Scientist: How does this antibody Fv sit on its target, an Acinetobacter ribbon-helix-helix CopG domain-containing protein?

Target: MKLHNPNPNEPTNLQMLVAEVKKSASSSYHGGYIQVPFRVEFASYTRLEALVKHTGSSRNKIMNDLLRIGIETLVASLDDETIKTLFEIETSITADLYASGKMKSGDQSDD

Starting design: VH: QVQLVQSGAEVKKPGASVKVSCKASGYNFRRYFIHWVRQAPGQGLEWMGYIFMLADVAKYNEKFKGKATMTSDTSASTAYMELSSLRSDDTAVYYCARSKSNSYVLDYWGQGTTVTVSS VL: DIVMTQSPSTLSASVGDRVTITCKASQSIYGFLAWYQQKPGKAPKLLISDASSLQSGVPSRFSGSGSGTEFTLTISSLQPDDFATYFCQQYMPLPVTFGQGTKLEIK

This is the structural model for those sequences.
Amino acid sequence: MKLHNPNPNEPTNLQMLVAEVKKSASSSYHGGYIQVPFRVEFASYTRLEALVKHTGSSRNKIMNDLLRIGIETLVASLDDETIKTLFEIETSITADLYASGKMKSGDQSDD
Amino acid sequence: QVQLVQSGAEVKKPGASVKVSCKASGYNFRRYFIHWVRQAPGQGLEWMGYIFMLADVAKYNEKFKGKATMTSDTSASTAYMELSSLRSDDTAVYYCARSKSNSYVLDYWGQGTTVTVSS
Amino acid sequence: DIVMTQSPSTLSASVGDRVTITCKASQSIYGFLAWYQQKPGKAPKLLISDASSLQSGVPSRFSGSGSGTEFTLTISSLQPDDFATYFCQQYMPLPVTFGQGTKLEIK
């Protein structure tokens, strides 16, 4: 539910991905990551693969772009009480991940 | 457009206190962290801590516990940092900066507030 | 606390040059590194997050790379607007710590 920002120097994650699909910009991510298995629904898969082929970006990158947009959109629609609860859970998960050594340095080559 | 506007320069004597304000606009103030970062003359950047208004949490760099107090007025979209028992080595530019609540990347910064402590 | 060490401390270059600034962490920070540009009398400006993710509105001549303990910021063709001081920042774990800065000067 995030309103469009009228400042053109502050594009949303959606605006950034739209620009990549139109081949007017590019981006990459090489930060930390967690390996998580994911089975994609058939209809979503065909659209995902079309985006991958059209942009030339890796499947992993496009999936993370879409996930980032989806989470951002969901959070924008949630009430403050739910956000506070989620923050508390996220803090605990982050502490566990940092302590566990499960976090990996960035490499998004596995499609 | 996201903007952080800080209060003006302050000149103080040792032993005094100062309260710097940081007024935010252009985004949902409650949903983001406000960090405080200082830069002493000729030195680099030092992280002082953050405040998250929604969860009523303040996290301080241990170096500044007892020196700095971070508060906010959510209805005014304003964060505050108070420095107590000022010494000459507290002379610095103090910045506020914003991050998302799941990150400490400082995407927008205030213009800075110069605090000068001299006899 | 994680110590972030930048090199060089000062770099002289001409317009059009390719420049590289390095940042080394005292222990692994994975990819949790940001780069900032600061001009005299101004606040720092975010250039890059997650080691290599370019912020919107930042020219494509800026790029970042690295993971673990060693990171680089590259400007592929230096422009007059690029003469400034550059800071790296690690943001995991707390406390957040910054490199000491690299001043990029006109030759």

Colleague: The structures and effects I describe all come from computation, not experiment. Numbering is sequential along each chain; binder residues carry VH or VL, and the rest are the target's. VH lies against a helix, pairing arginines with Asp80 and gathering nonpolar side chains around Ile83 and Phe87. VL covers Tyr98, Met103 and the loop around Tyr29.

Scientist: The first candidate combines VL Asp50Tyr and VL Pro93Val, where the original residues touch Tyr29 and Tyr98, respectively. Does it tend to improve or spoil predicted binding?

Colleague: It tends to spoil it, so the starting design remains the baseline. No reliable pose emerges. Tyrosine may crowd the target's loop, or losing proline may loosen the binder's.

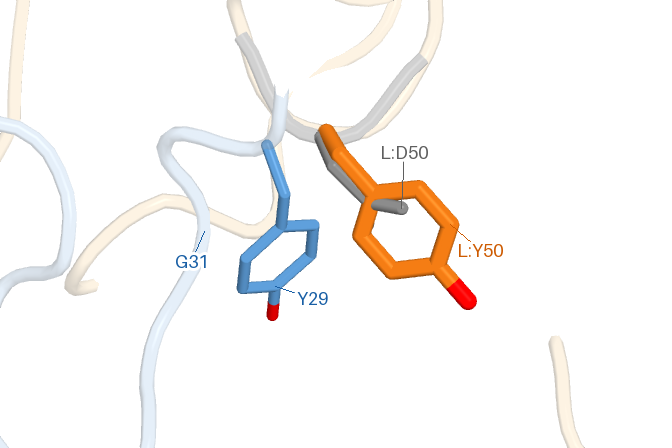
VL Asp50Tyr near target Tyr29 and Gly31, with the old side chain gray, the new orange and target residues blue. Dashes in these pictures mark polar contacts in a single prediction; a bond that most other predictions lack is treated as absent in the text.

Scientist: VH Arg31 pairs with Asp80, touches Ile83 and hydrogen-bonds to the Val75 and Leu78 backbones, while VH Leu54 rests on Asp80 and Ile83. With VH Arg31Thr and VH Leu54Asn, is modelled binding tighter?

Colleague: No, it is far weaker, with no dependable pose. These short polar residues probably cannot replace arginine's reach and leucine's nonpolar surface.

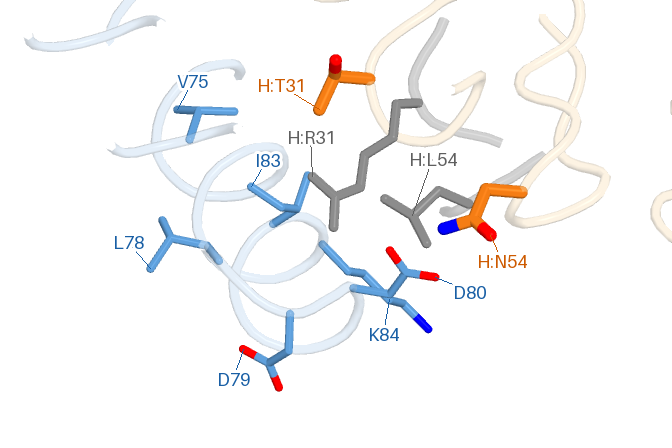
VH Arg31Thr and VH Leu54Asn laid onto the earlier pose, near target Asp80 and Ile83.

Scientist: VH Phe33Leu alters a contact with Phe87, and VL Ser53His a hydrogen bond to the Ser28 backbone. Is this candidate predicted to be tighter or looser?

Colleague: Neither, so the baseline stays. The pose shifts: VH Leu33 leaves Phe87 and VL Asp50 leaves Tyr29, while VL His53 hydrogen-bonds to Arg68. That and new bonds to the target's backbone may offset the losses.

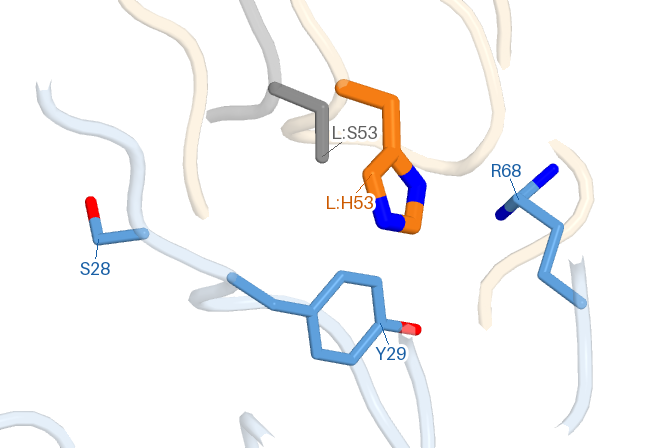
VL Ser53His with target Ser28, Tyr29 and Arg68.

Scientist: VH Ala55 touches Phe87, and VL Ser56 touches Pro11 and bonds to the Asn9 backbone. Is VH Ala55Ser with VL Ser56Gly a predicted upgrade or downgrade?

Colleague: A large downgrade, without a trustworthy pose. Glycine removes a hydroxyl and may make its loop too flexible, though this pair cannot assign blame.

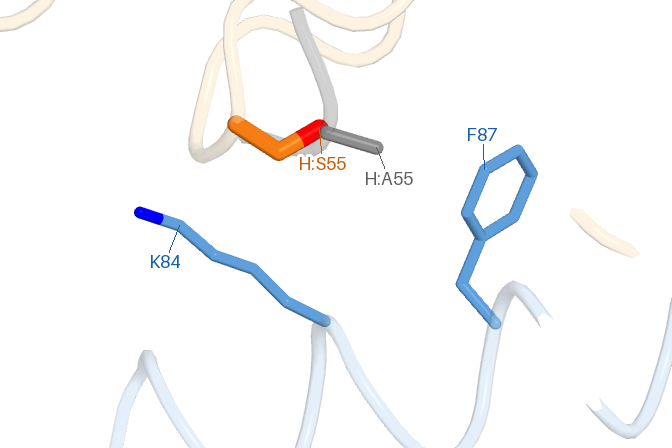
VH Ala55Ser beside target Lys84 and Phe87.

Scientist: VH Met53 has no stable contact, while VL Met92 lies against Tyr98 and Met103. Is predicted binding lost with VH Met53Pro and VL Met92Phe?

Colleague: No, it's gained, and both mutations enter the baseline. VL Phe92 keeps those partners, and its flat ring may fit them better. VH Pro53 also lacks a stable contact, so any contribution is presumably through loop shape.

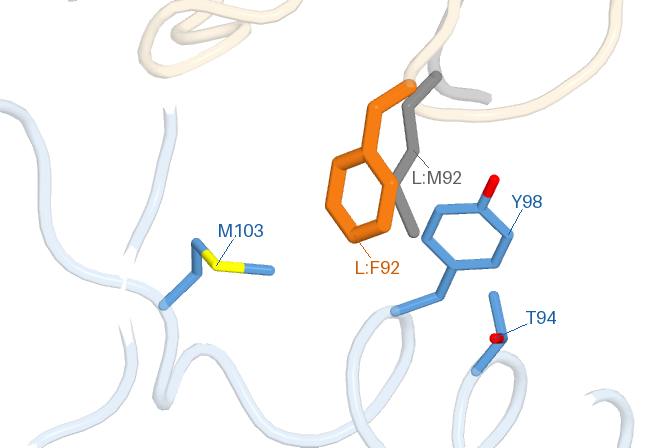
VL Met92Phe among target Thr94, Tyr98 and Met103.

Scientist: VH Phe33 still meets Phe87, and VL Tyr30 now touches Gly32 and Met103 through Ser105. Do VH Phe33Leu and VL Tyr30Phe enhance computed binding?

Colleague: Yes, and both carry forward. VL Phe30 trades Gly32 for Tyr98, which also bonds to the VL Ser28 backbone. VH Leu33 holds Phe87 this time, joined by VH Tyr50 and VH Ser101. Better packing around these target rings may outweigh VH Ala55 leaving Phe87 and VL Ser56 losing its Asn9 bond.

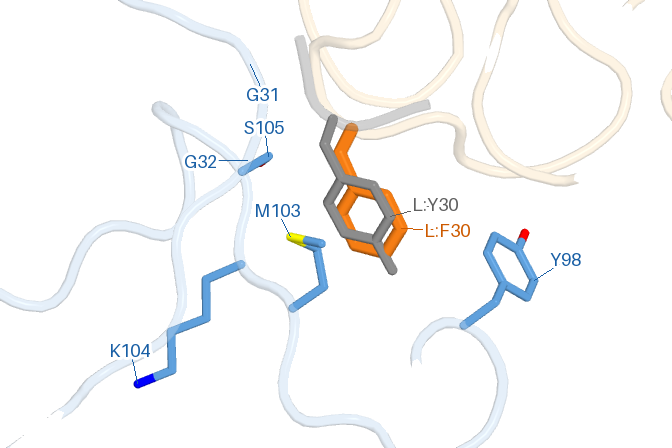
VL Tyr30Phe near target Gly32, Tyr98 and Met103.

Scientist: The backbones of VL Ser28 and VL Gly31 bond to Tyr98 and the target's Gly31 backbone, respectively. Are VL Ser28Gly and VL Gly31Ser expected to improve or spoil binding?

Colleague: To spoil it. VL Gly28 loses Tyr98, VL Ser31 bonds to the His30 backbone instead, and VL Phe32 leaves target Gly31 and Gly32. Moving the glycine probably reshapes a closely fitted loop.

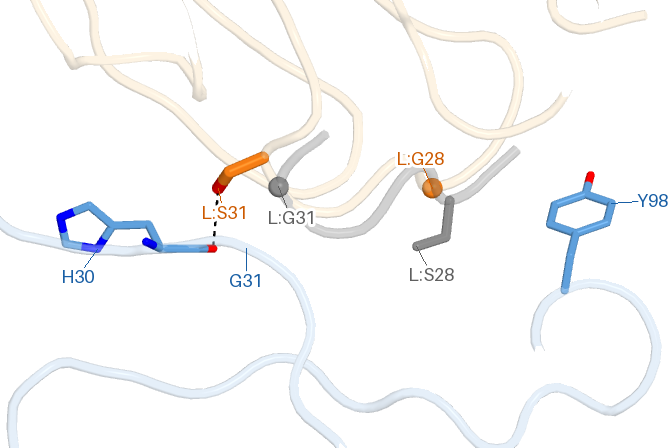
VL Ser28Gly and VL Gly31Ser with target His30, Gly31 and Tyr98.

Scientist: VH Ala55 now touches Lys84, and VL Gln55 has no consistent partner. Does VH Ala55Ser with VL Gln55Arg bind more tightly in the prediction?

Colleague: Yes, and it becomes the baseline. VH Ser55 keeps Lys84, VH Tyr108 gains Asn7, and VL Arg55 takes over a salt bridge to Glu10 from VH Arg98. The new charge pairing may be better placed. VH Ser55 appears tolerable here, casting suspicion on the earlier VL Ser56Gly.

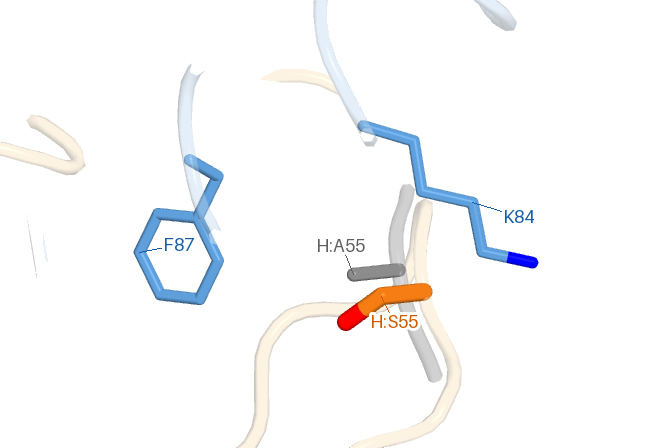
VH Ala55Ser near target Lys84 and Phe87.

Scientist: VH Arg31 retains its network around Asp80, and VL Phe92 touches Thr94, Leu97, Tyr98 and Met103. Is binding lost with VH Arg31Glu and VL Phe92Lys?

Colleague: Yes, predicted binding declines steeply, leaving no credible pose. Glutamate likely repels Asp80, while lysine would bury a charge in a largely nonpolar patch.

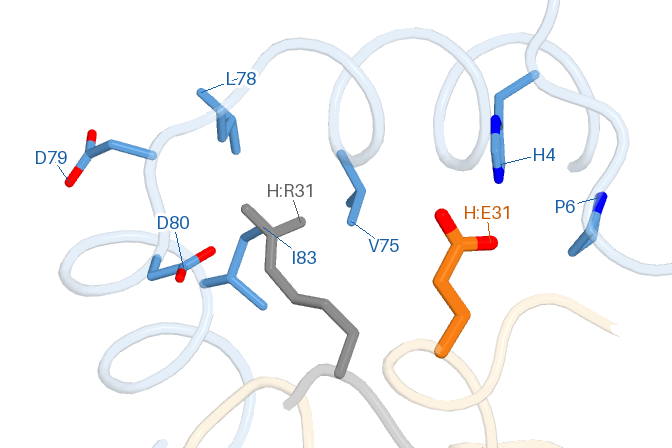
VH Arg31Glu with target Val75, Leu78, Asp80 and Ile83.

Scientist: VH Gly26 grazes Pro6, and VH Tyr108 rests against and hydrogen-bonds to Asn7. Do VH Gly26Asn and VH Tyr108Asn enhance modelled binding?

Colleague: No, it is essentially unaltered, and neither is kept. Neither asparagine finds a stable partner, suggesting those contacts contribute little.

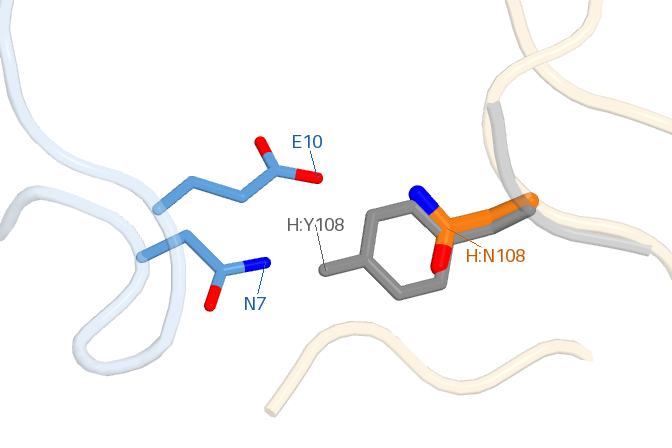
VH Tyr108Asn beside target Asn7 and Glu10.

Scientist: VH Phe52 meets Phe87, and VL Phe32 covers target Gly31, Gly32 and Met103. Would VH Phe52Leu with VL Phe32Tyr improve or spoil binding?

Colleague: It is predicted to spoil it badly. VH Leu52 still touches Phe87, and VL Tyr32 adds hydrogen bonds to Tyr29 and the Gly32 backbone, but VL Ser28 loses Tyr98 and VH Tyr108 loses Asn7. These exchanges don't readily explain so large a drop.

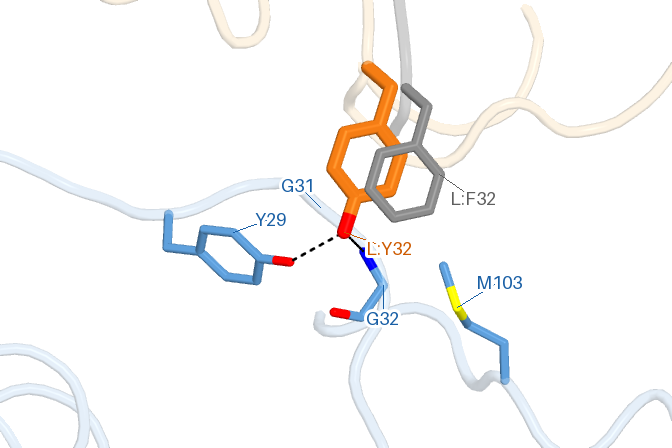
VL Phe32Tyr among target Tyr29, Gly31, Gly32 and Met103.

Scientist: VH Arg30 forms a salt bridge with Asp80, and VL Ser52 just brushes His30. Is the candidate with VH Arg30Lys and VL Ser52Thr tighter or looser?

Colleague: Tighter, as modelled, and both join the baseline. VH Lys30 keeps the bridge and also lies against Asp80. VL Thr52 touches and hydrogen-bonds to His30, perhaps because its branched side chain steadies the hydroxyl. Either mutation could be responsible.

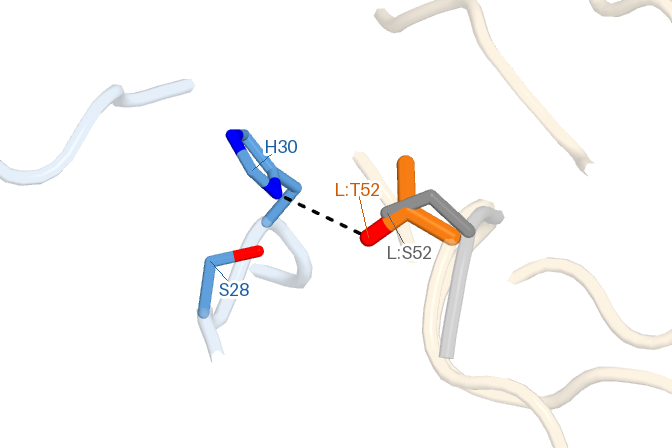
VL Ser52Thr beside target Ser28 and His30.

Scientist: VH Ser101 touches Phe87, and VL Phe92 still spans the patch around Leu97 and Tyr98. Is VH Ser101Thr with VL Phe92Met an upgrade or a downgrade?

Colleague: A predicted downgrade. VH Thr101 keeps Phe87, but VL Met92 misses Leu97, and VL Gly31 loses its backbone bond. This again suggests the ring fits better, though neither comparison isolates it.

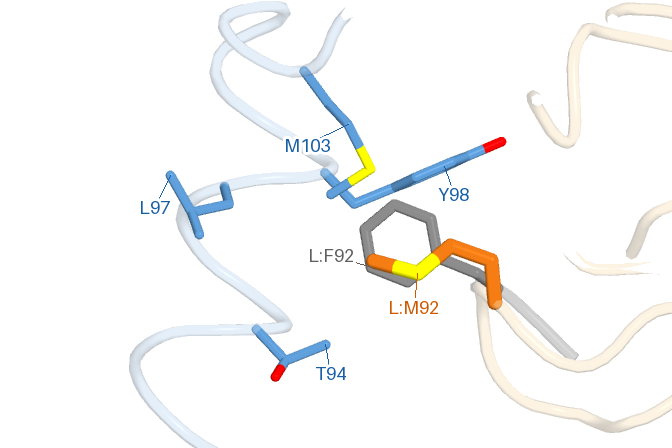
VL Phe92Met with target Thr94, Leu97, Tyr98 and Met103.

Scientist: VL Phe30 contacts Tyr98, Met103 and Lys104, while VL Ser56 skims Pro11. Is binding lost with VL Phe30Ile and VL Ser56Lys?

Colleague: Yes, computed binding falls sharply. VL Lys56 rests on Pro11, but VL Ile30 reaches only Met103 and Ser105, and the backbone bonds of VL Ser28 and VL Gly31 disappear. Branched isoleucine may support this loop less well than a ring.

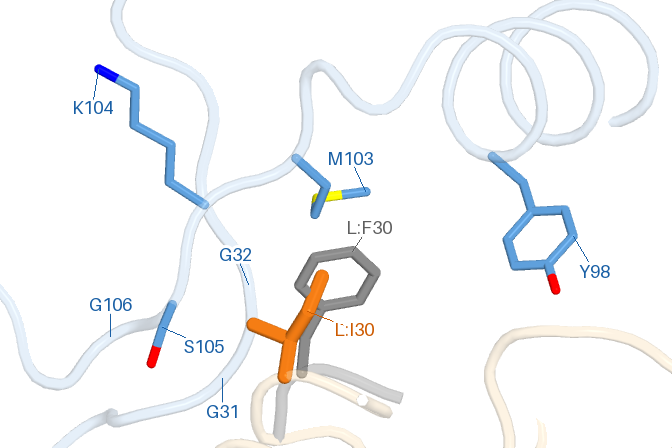
VL Phe30Ile near target Tyr98, Met103, Lys104 and Ser105.

Scientist: VL Gly31 bonds backbone to backbone with target Gly31, and VL Thr52 holds His30. Do VL Gly31Gln and VL Thr52Ser enhance predicted binding?

Colleague: No, it is greatly diminished. VL Gln31 bonds to Tyr29 and the Gly32 backbone, but VL Ser52 loses His30, VL Asp50 loses Tyr29, and VL Phe32 leaves both target glycines. As with serine earlier, a side chain replacing VL Gly31 may displace its neighbours.

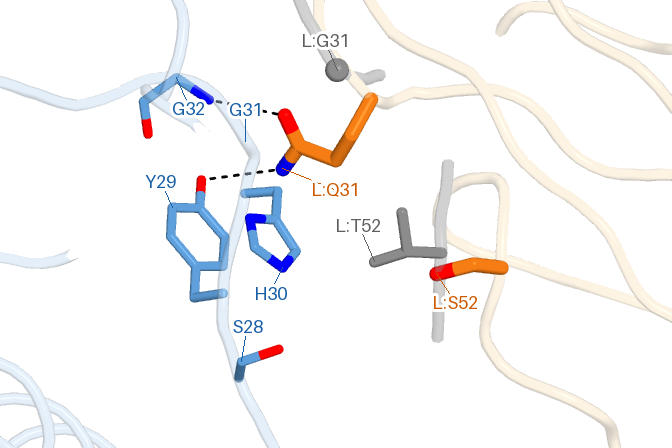
VL Gly31Gln and VL Thr52Ser along target Ser28 through Gly32.

Scientist: Which design comes out best overall?

Colleague: The one carrying Arg30Lys, Phe33Leu, Met53Pro and Ala55Ser in VH, and Tyr30Phe, Ser52Thr, Gln55Arg and Met92Phe in VL. It is predicted to bind far better than the start, with moderate confidence in its interface.

Final design: VH: QVQLVQSGAEVKKPGASVKVSCKASGYNFKRYLIHWVRQAPGQGLEWMGYIFPLSDVAKYNEKFKGKATMTSDTSASTAYMELSSLRSDDTAVYYCARSKSNSYVLDYWGQGTTVTVSS VL: DIVMTQSPSTLSASVGDRVTITCKASQSIFGFLAWYQQKPGKAPKLLISDATSLRSGVPSRFSGSGSGTEFTLTISSLQPDDFATYFCQQYFPLPVTFGQGTKLEIK

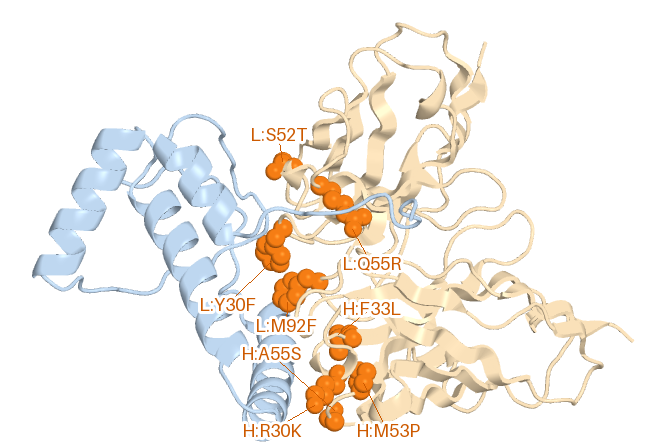
The final complex, with the target pale blue, the binder pale orange and side chains that differ from the start as orange spheres.

Scientist: So what does this target want from a binder?

Colleague: The predictions favor positive charges facing its acids: VH Lys30 and VH Arg31 at Asp80, and VL Arg55 at Glu10. They favor nonpolar cover for Ile83 and Phe87, from VH Leu54, VH Leu33 and VH Phe52, and aromatic rings against Tyr98 and Met103, from VL Phe30 and VL Phe92. The loop around His30 seems best matched by tiny VL Gly31, flat VL Phe32 and the hydroxyl of VL Thr52.

Since the mutations come in pairs, individual preferences remain inferences. Still, the predictions argue against negative charge near Asp80, buried charge beside Tyr98, and extra hydrogen bonds that come at the cost of an existing close fit.